# Reading a nanobody interface with an Arthrobacter HPt protein

The starting design is a 121-residue nanobody that sits against a mostly helical surface of its target, an HPt domain-containing protein from Arthrobacter. The target sequence may cover only one domain. All structures and binding outcomes here come from computation, not from experiment.

Target sequence: MQVLPLVDLAVLSELESQLNDPLPAKAFAGDYVAGFPERQLRLRDSVGGRDLPAALDAALSLRNASTMVGAARLAGLATDVLAAVGAADLETLRRLLPLVERCGLETVEDLRSGYLADAVIRLPQDRGGVSR

Starting nanobody: EVQLVESGGGLVQAGGSLRLSCAASGRTDSINLMGWFRQAPGKERTFVARIIWNSGSTYYADSVKGRFTISRDNAKNTVYLQMNSLKPEDTAIYYCAAWGLDSSGAVKLYWGQGTQVTVSS

Residues are numbered sequentially along each chain, without an antibody numbering scheme. The binder's CDR1 places N32 and L33 against target F28, with N32 also reaching M68. In CDR2, I52 rests on target F28 and D31, S57 hydrogen-bonds to D31, and Y59 lies against L23 and P24.

In CDR3, W99 contacts target L15 and F28 and hydrogen-bonds to the backbone of M68. Binder L101 and V107 gather around target T67 and M68, while binder L109 meets target Q18. The framework also takes part, with F37 on target L19, F47 on target P24, and E44 hydrogen-bonded to target N20.

Every swap is made in the binder, and each design is built on and compared with the running best.

## Design 1: G100L

Q: What happens when the CDR3 glycine becomes leucine in G100L?

A: The predicted effect is strongly negative, so the starting design remains the running best. G100 only grazes target M68, and with leucine there is no reliable model of the complex. Glycine takes little room and allows unusual backbone angles, so leucine may crowd the site or distort the loop.

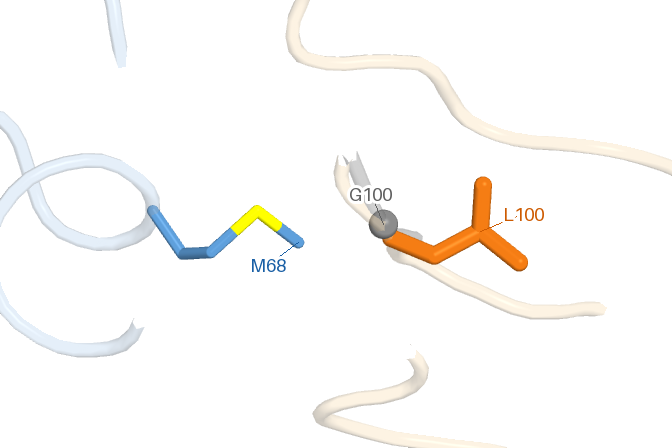
G100L beside target M68, with the old side chain in gray, the new one in orange and target residues in blue. Each close-up shows one of several predicted models, with close polar atoms joined by dashes; the text follows the consensus of the predictions, so the two can differ.

## Design 2: N54D+V107P

Q: How does N54D+V107P, spanning CDR2 and CDR3, compare?

A: It ranks higher and becomes the running best. N54 lightly touches target R39, and D54 lightly touches both R39 and S61. P107 keeps valine's contacts with target V11, T67 and M68, while binder L101 loses target N64.

The contacts do little to explain the gain. A negative charge near arginine could help, as could a proline that stiffens CDR3, but neither swap is tested alone.

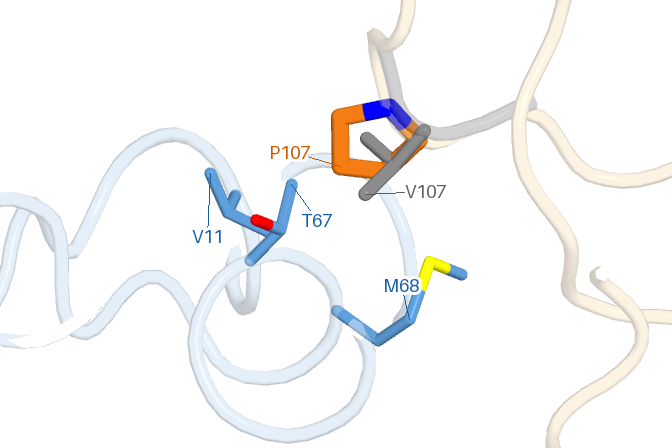
V107P with target V11, T67 and M68.

## Design 3: N32S+P107W

Q: N32S+P107W shrinks a CDR1 residue and enlarges a CDR3 residue. What follows?

A: The pair is predicted to be deleterious and is dropped. S32 keeps target M68 but loses F28, and W107 keeps target V11 and M68 but loses T67. Binder D54 gains a hydrogen bond to target S61. Serine may be too short, or tryptophan too bulky for the space proline fills.

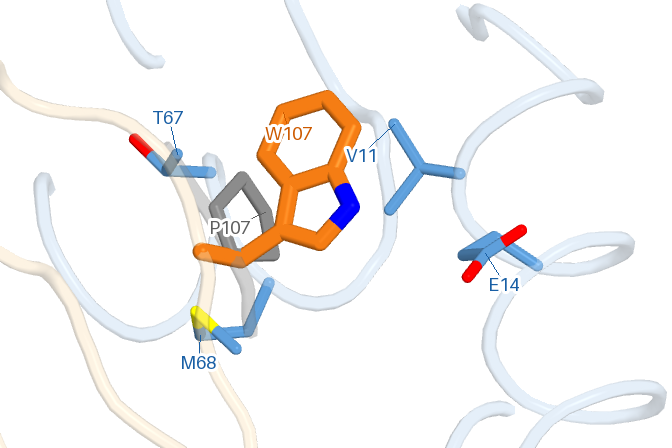
P107W with target V11, E14, T67 and M68.

## Design 4: N32Y+S57N

Q: What does N32Y+S57N do across CDR1 and CDR2?

A: It is predicted to be neutral, leaving design 2 as the running best. Y32 adds target A65 to the existing F28 and M68 contacts, and binder L101 regains target N64. However, N57 only brushes target D31, to which serine makes a hydrogen bond. The changes may offset each other, or each may matter little.

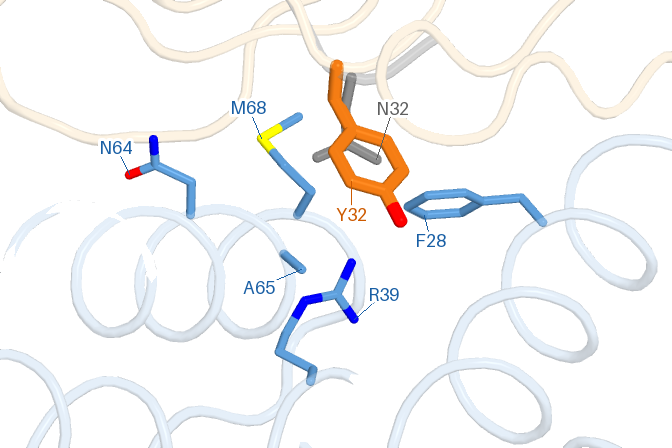
N32Y with target F28, R39, N64, A65 and M68.

## Design 5: N32L

Q: How does the single CDR1 swap N32L fare?

A: It ranks about level with the running best and is not kept. Like tyrosine, leucine retains target F28 and M68 and adds A65. A nonpolar side chain seems acceptable among these nonpolar neighbours, but the extra contact brings no clear predicted benefit.

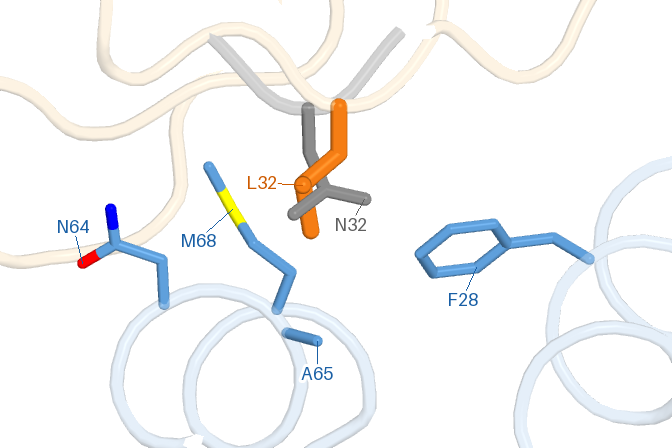
N32L with target F28, N64, A65 and M68.

## Design 6: I52V+L109Y

Q: What comes of I52V+L109Y, in CDR2 and CDR3?

A: The predicted effect is neutral, and neither swap is carried forward. The shorter V52 keeps target F28 but loses D31. L109 contacts target Q18 and L19 in the running best, whereas Y109 contacts only Q18. Binder F47 picks up target L19, perhaps compensating. Binder W99 loses its hydrogen bond to the target M68 backbone, which suggests that this bond is not essential.

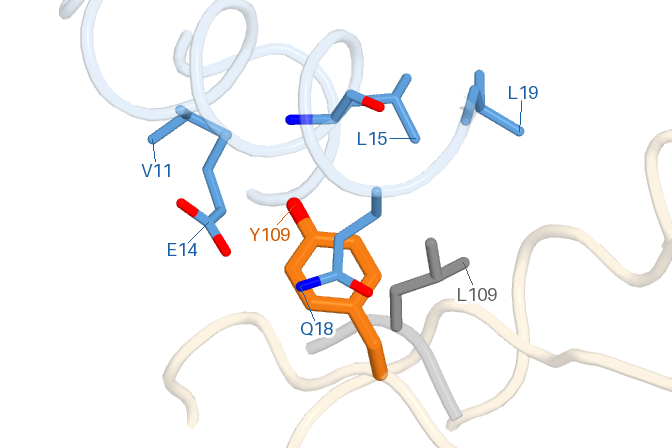
L109Y with target V11, E14, L15, Q18 and L19.

## Design 7: L33V+L109T

Q: Two leucines give way to smaller residues in L33V+L109T. Where does it rank?

A: It ranks lower, so design 2 stands. V33 still contacts target F28, while T109 trades packing against target Q18 and L19 for a hydrogen bond to Q18.

Elsewhere, binder N32 loses target F28, binder Y59 loses target P24, and binder W99 loses its hydrogen bond to target M68. New contacts form from W99 to target L19 and from binder L101 to target N64. The shorter side chains may fill the interface less well, though their effects cannot be separated.

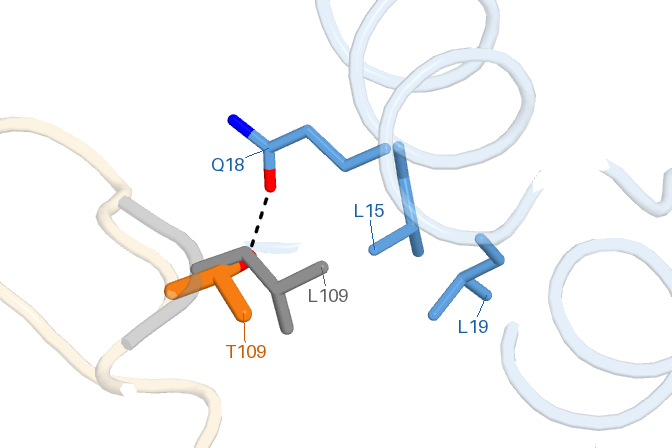
L109T with target L15, Q18 and L19.

## Design 8: Y59W+L109Y

Q: What is the effect of the aromatic pair Y59W+L109Y?

A: The predicted effect is negative, and both swaps are discarded. The binder shifts on the target. Y59 in CDR2 spans target L23, P24 and A27, but W59 retains only A27. Y109 contacts target L15 in place of Q18 and L19. Since L109Y also appears in a neutral design, suspicion falls on tryptophan's bulk or on the combination.

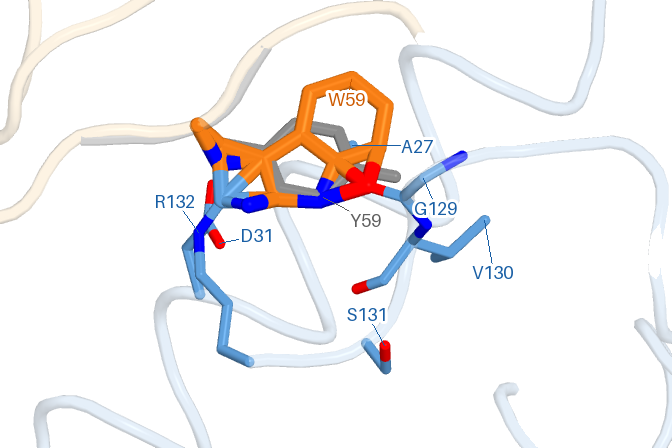
Y59W with target A27, D31 and G129 to R132, with the old binder laid onto the new pose.

## Design 9: D54W+L101V

Q: How does D54W+L101V change the picture in CDR2 and CDR3?

A: This design ranks lower and is set aside. W54 lies against target R39, which aspartate only grazes, but the negative charge is gone. V101 makes only light contact with target T67 and M68, against which leucine packs. The lost charge, the shorter reach in CDR3, or both could be responsible.

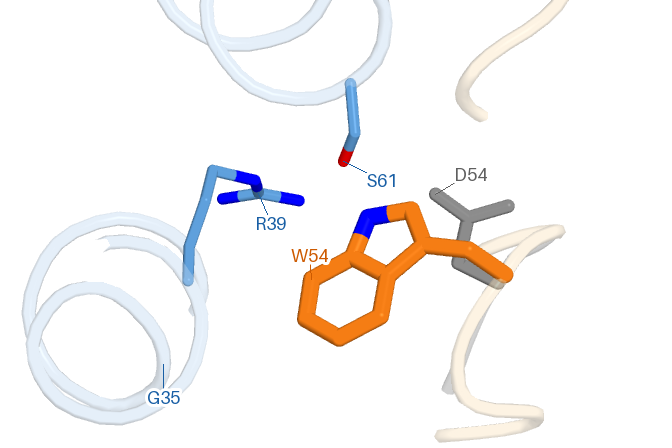
D54W with target G35, R39 and S61.

## Design 10: L109R

Q: What happens when L109R puts a charge in CDR3?

A: The swap is predicted to be neutral and is not adopted. R109 loses target L19 but still lies against Q18 and hydrogen-bonds to its backbone. Arginine's long aliphatic stem may partly stand in for leucine.

Binder F47 gains target L19, and binder D54 and W99 form hydrogen bonds to target S61 and Q18, respectively. Binder N32 and W99 both lose target F28, and W99 loses its bond to the target M68 backbone. These gains and losses appear to balance.

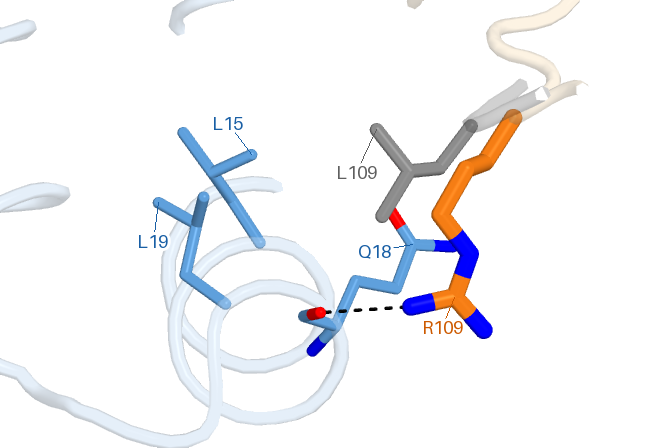
L109R with target L15, Q18 and L19.

## Design 11: P107L

Q: What does P107L do on its own?

A: It is predicted to be strongly deleterious, and proline stays. P107 nestles against target V11, T67 and M68, but the leucine variant yields no dependable pose. Nonpolar character is evidently not enough. Since valine also gives a bound model, the site may need a compact side chain that restricts the backbone.

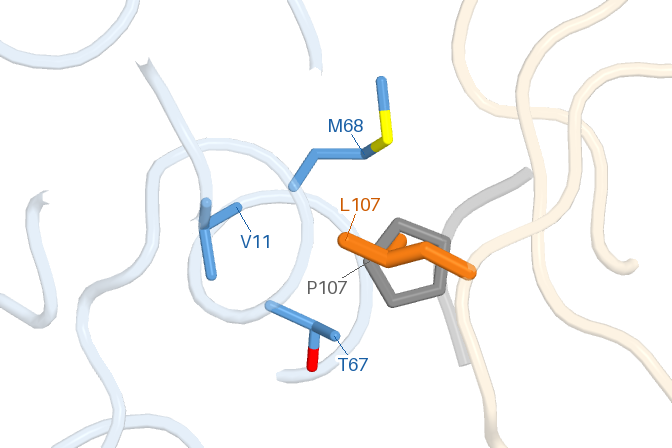
P107L with target V11, T67 and M68.

## Design 12: D54Y+L101W

Q: How do the aromatic swaps D54Y+L101W fare?

A: They rank far lower, leaving design 2 in place. In the running best, D54 sits near target R39 and S61, and L101 packs against target T67 and M68. The variant cannot be placed with confidence, so its contacts are unknown. Tryptophan at 54 still allows a pose in design 9, which hints at crowding by W101 without isolating it.

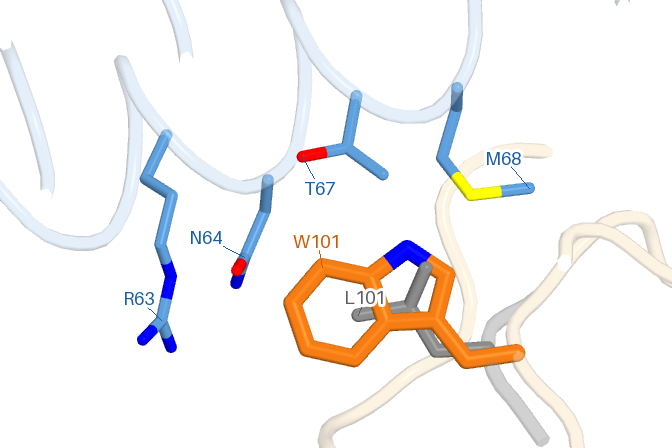
L101W with target R63, N64, T67 and M68.

## Design 13: R50I

Q: R50I replaces a charged CDR2 residue with a nonpolar one. What is the result?

A: The predicted effect is strongly positive, and this becomes the running best. R50 contacts target A27 and forms a salt bridge with D31. I50 instead packs against target P24, and the binder settles into a shifted pose.

Binder F37 gains target P24 as binder Y59 loses it, binder F47 gains target L23, and binder S55 hydrogen-bonds to target D31. Removing a long, charged side chain plausibly lets the nonpolar surfaces fit together better. A salt bridge need not repay the cost of taking its charges out of water.

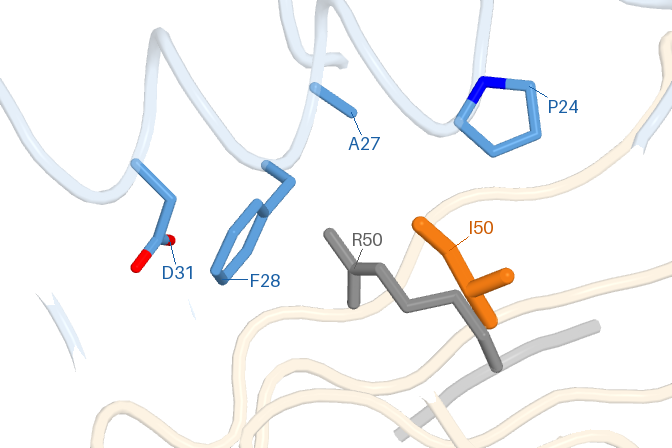
R50I with target P24, A27, F28 and D31.

## Design 14: L33M+I52P

Q: What does L33M+I52P do beside target F28?

A: The pair is predicted to be beneficial and is carried forward as the running best. M33 keeps target F28 and also reaches L15, while P52 preserves isoleucine's contacts with target F28 and D31. Binder L101 regains target N64. Binder S57 loses its hydrogen bond to target D31, and binder Y59 loses target P124.

Methionine's flexible reach may improve the packing, and proline may steady CDR2, but the credit cannot be divided.

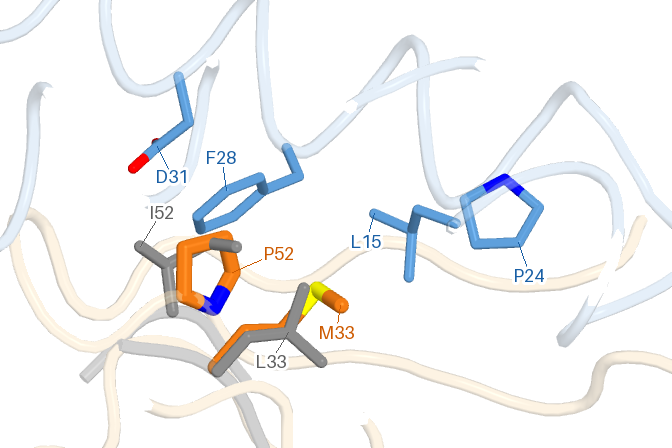
L33M+I52P with target L15, P24, F28 and D31.

## Design 15: Y59N+P107I

Q: How does Y59N+P107I compare with the running best?

A: It ranks far lower and is not kept. N59 retains target A27 but lacks tyrosine's hydrogen bond to D31. I107 retains target V11 and M68 but loses T67. The pose shifts, and binder P52 loses target F28, binder L101 loses target T67, and binder W99 loses its bond to the target M68 backbone. Either swap could be responsible, although the result agrees with the other setbacks on replacing P107.

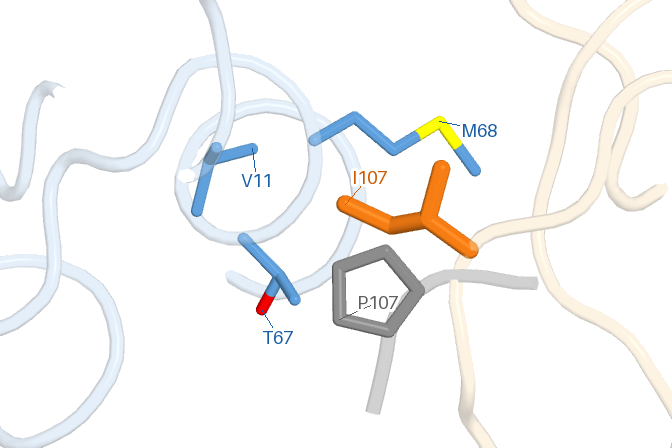
P107I with target V11, T67 and M68.

## What this target wants

The overall best is design 14, which carries L33M+R50I+I52P+N54D+V107P. It ranks far higher than the start, and its interface is predicted with confidence.

Final nanobody: EVQLVESGGGLVQAGGSLRLSCAASGRTDSINMMGWFRQAPGKERTFVAIIPWDSGSTYYADSVKGRFTISRDNAKNTVYLQMNSLKPEDTAIYYCAAWGLDSSGAPKLYWGQGTQVTVSS

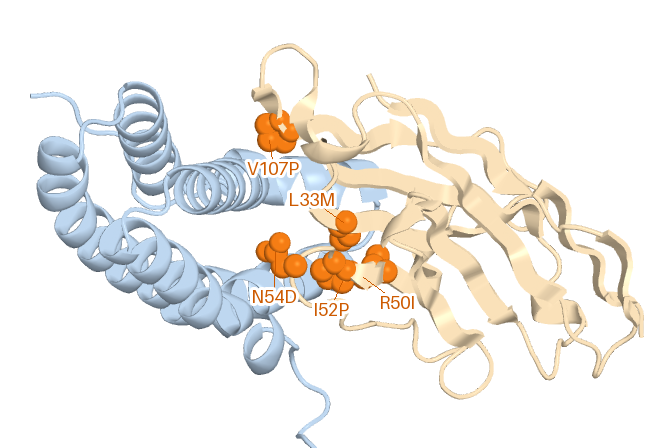
The whole final complex, with the target in pale blue, the binder in pale orange and side chains that differ from the start as orange spheres.

The predictions favor a closely fitted nonpolar core. Binder M33 and W99 cover target L15 and F28, with binder P52 also on F28. Binder I50, F37 and F47 meet target P24, and the R50I swap is the clearest single gain. Binder L101 and P107 cover target T67 and M68, while binder F37, L109 and W111 surround target L19.

Polar contacts complete the modelled interface. Binder D54 forms a salt bridge with target R39, binder S55 and Y59 hydrogen-bond to target D31, and binder E44 hydrogen-bonds to target N20. Binder positions 32 and 109 tolerate some variety, accepting leucine and arginine respectively without a clear predicted gain.

The predictions favor keeping glycine at binder position 100 and proline at 107, and avoiding arginine at 50. More tentatively, because the evidence comes from paired swaps, they favor keeping Y59 and L101 over larger or smaller replacements, and avoiding aromatics at 54.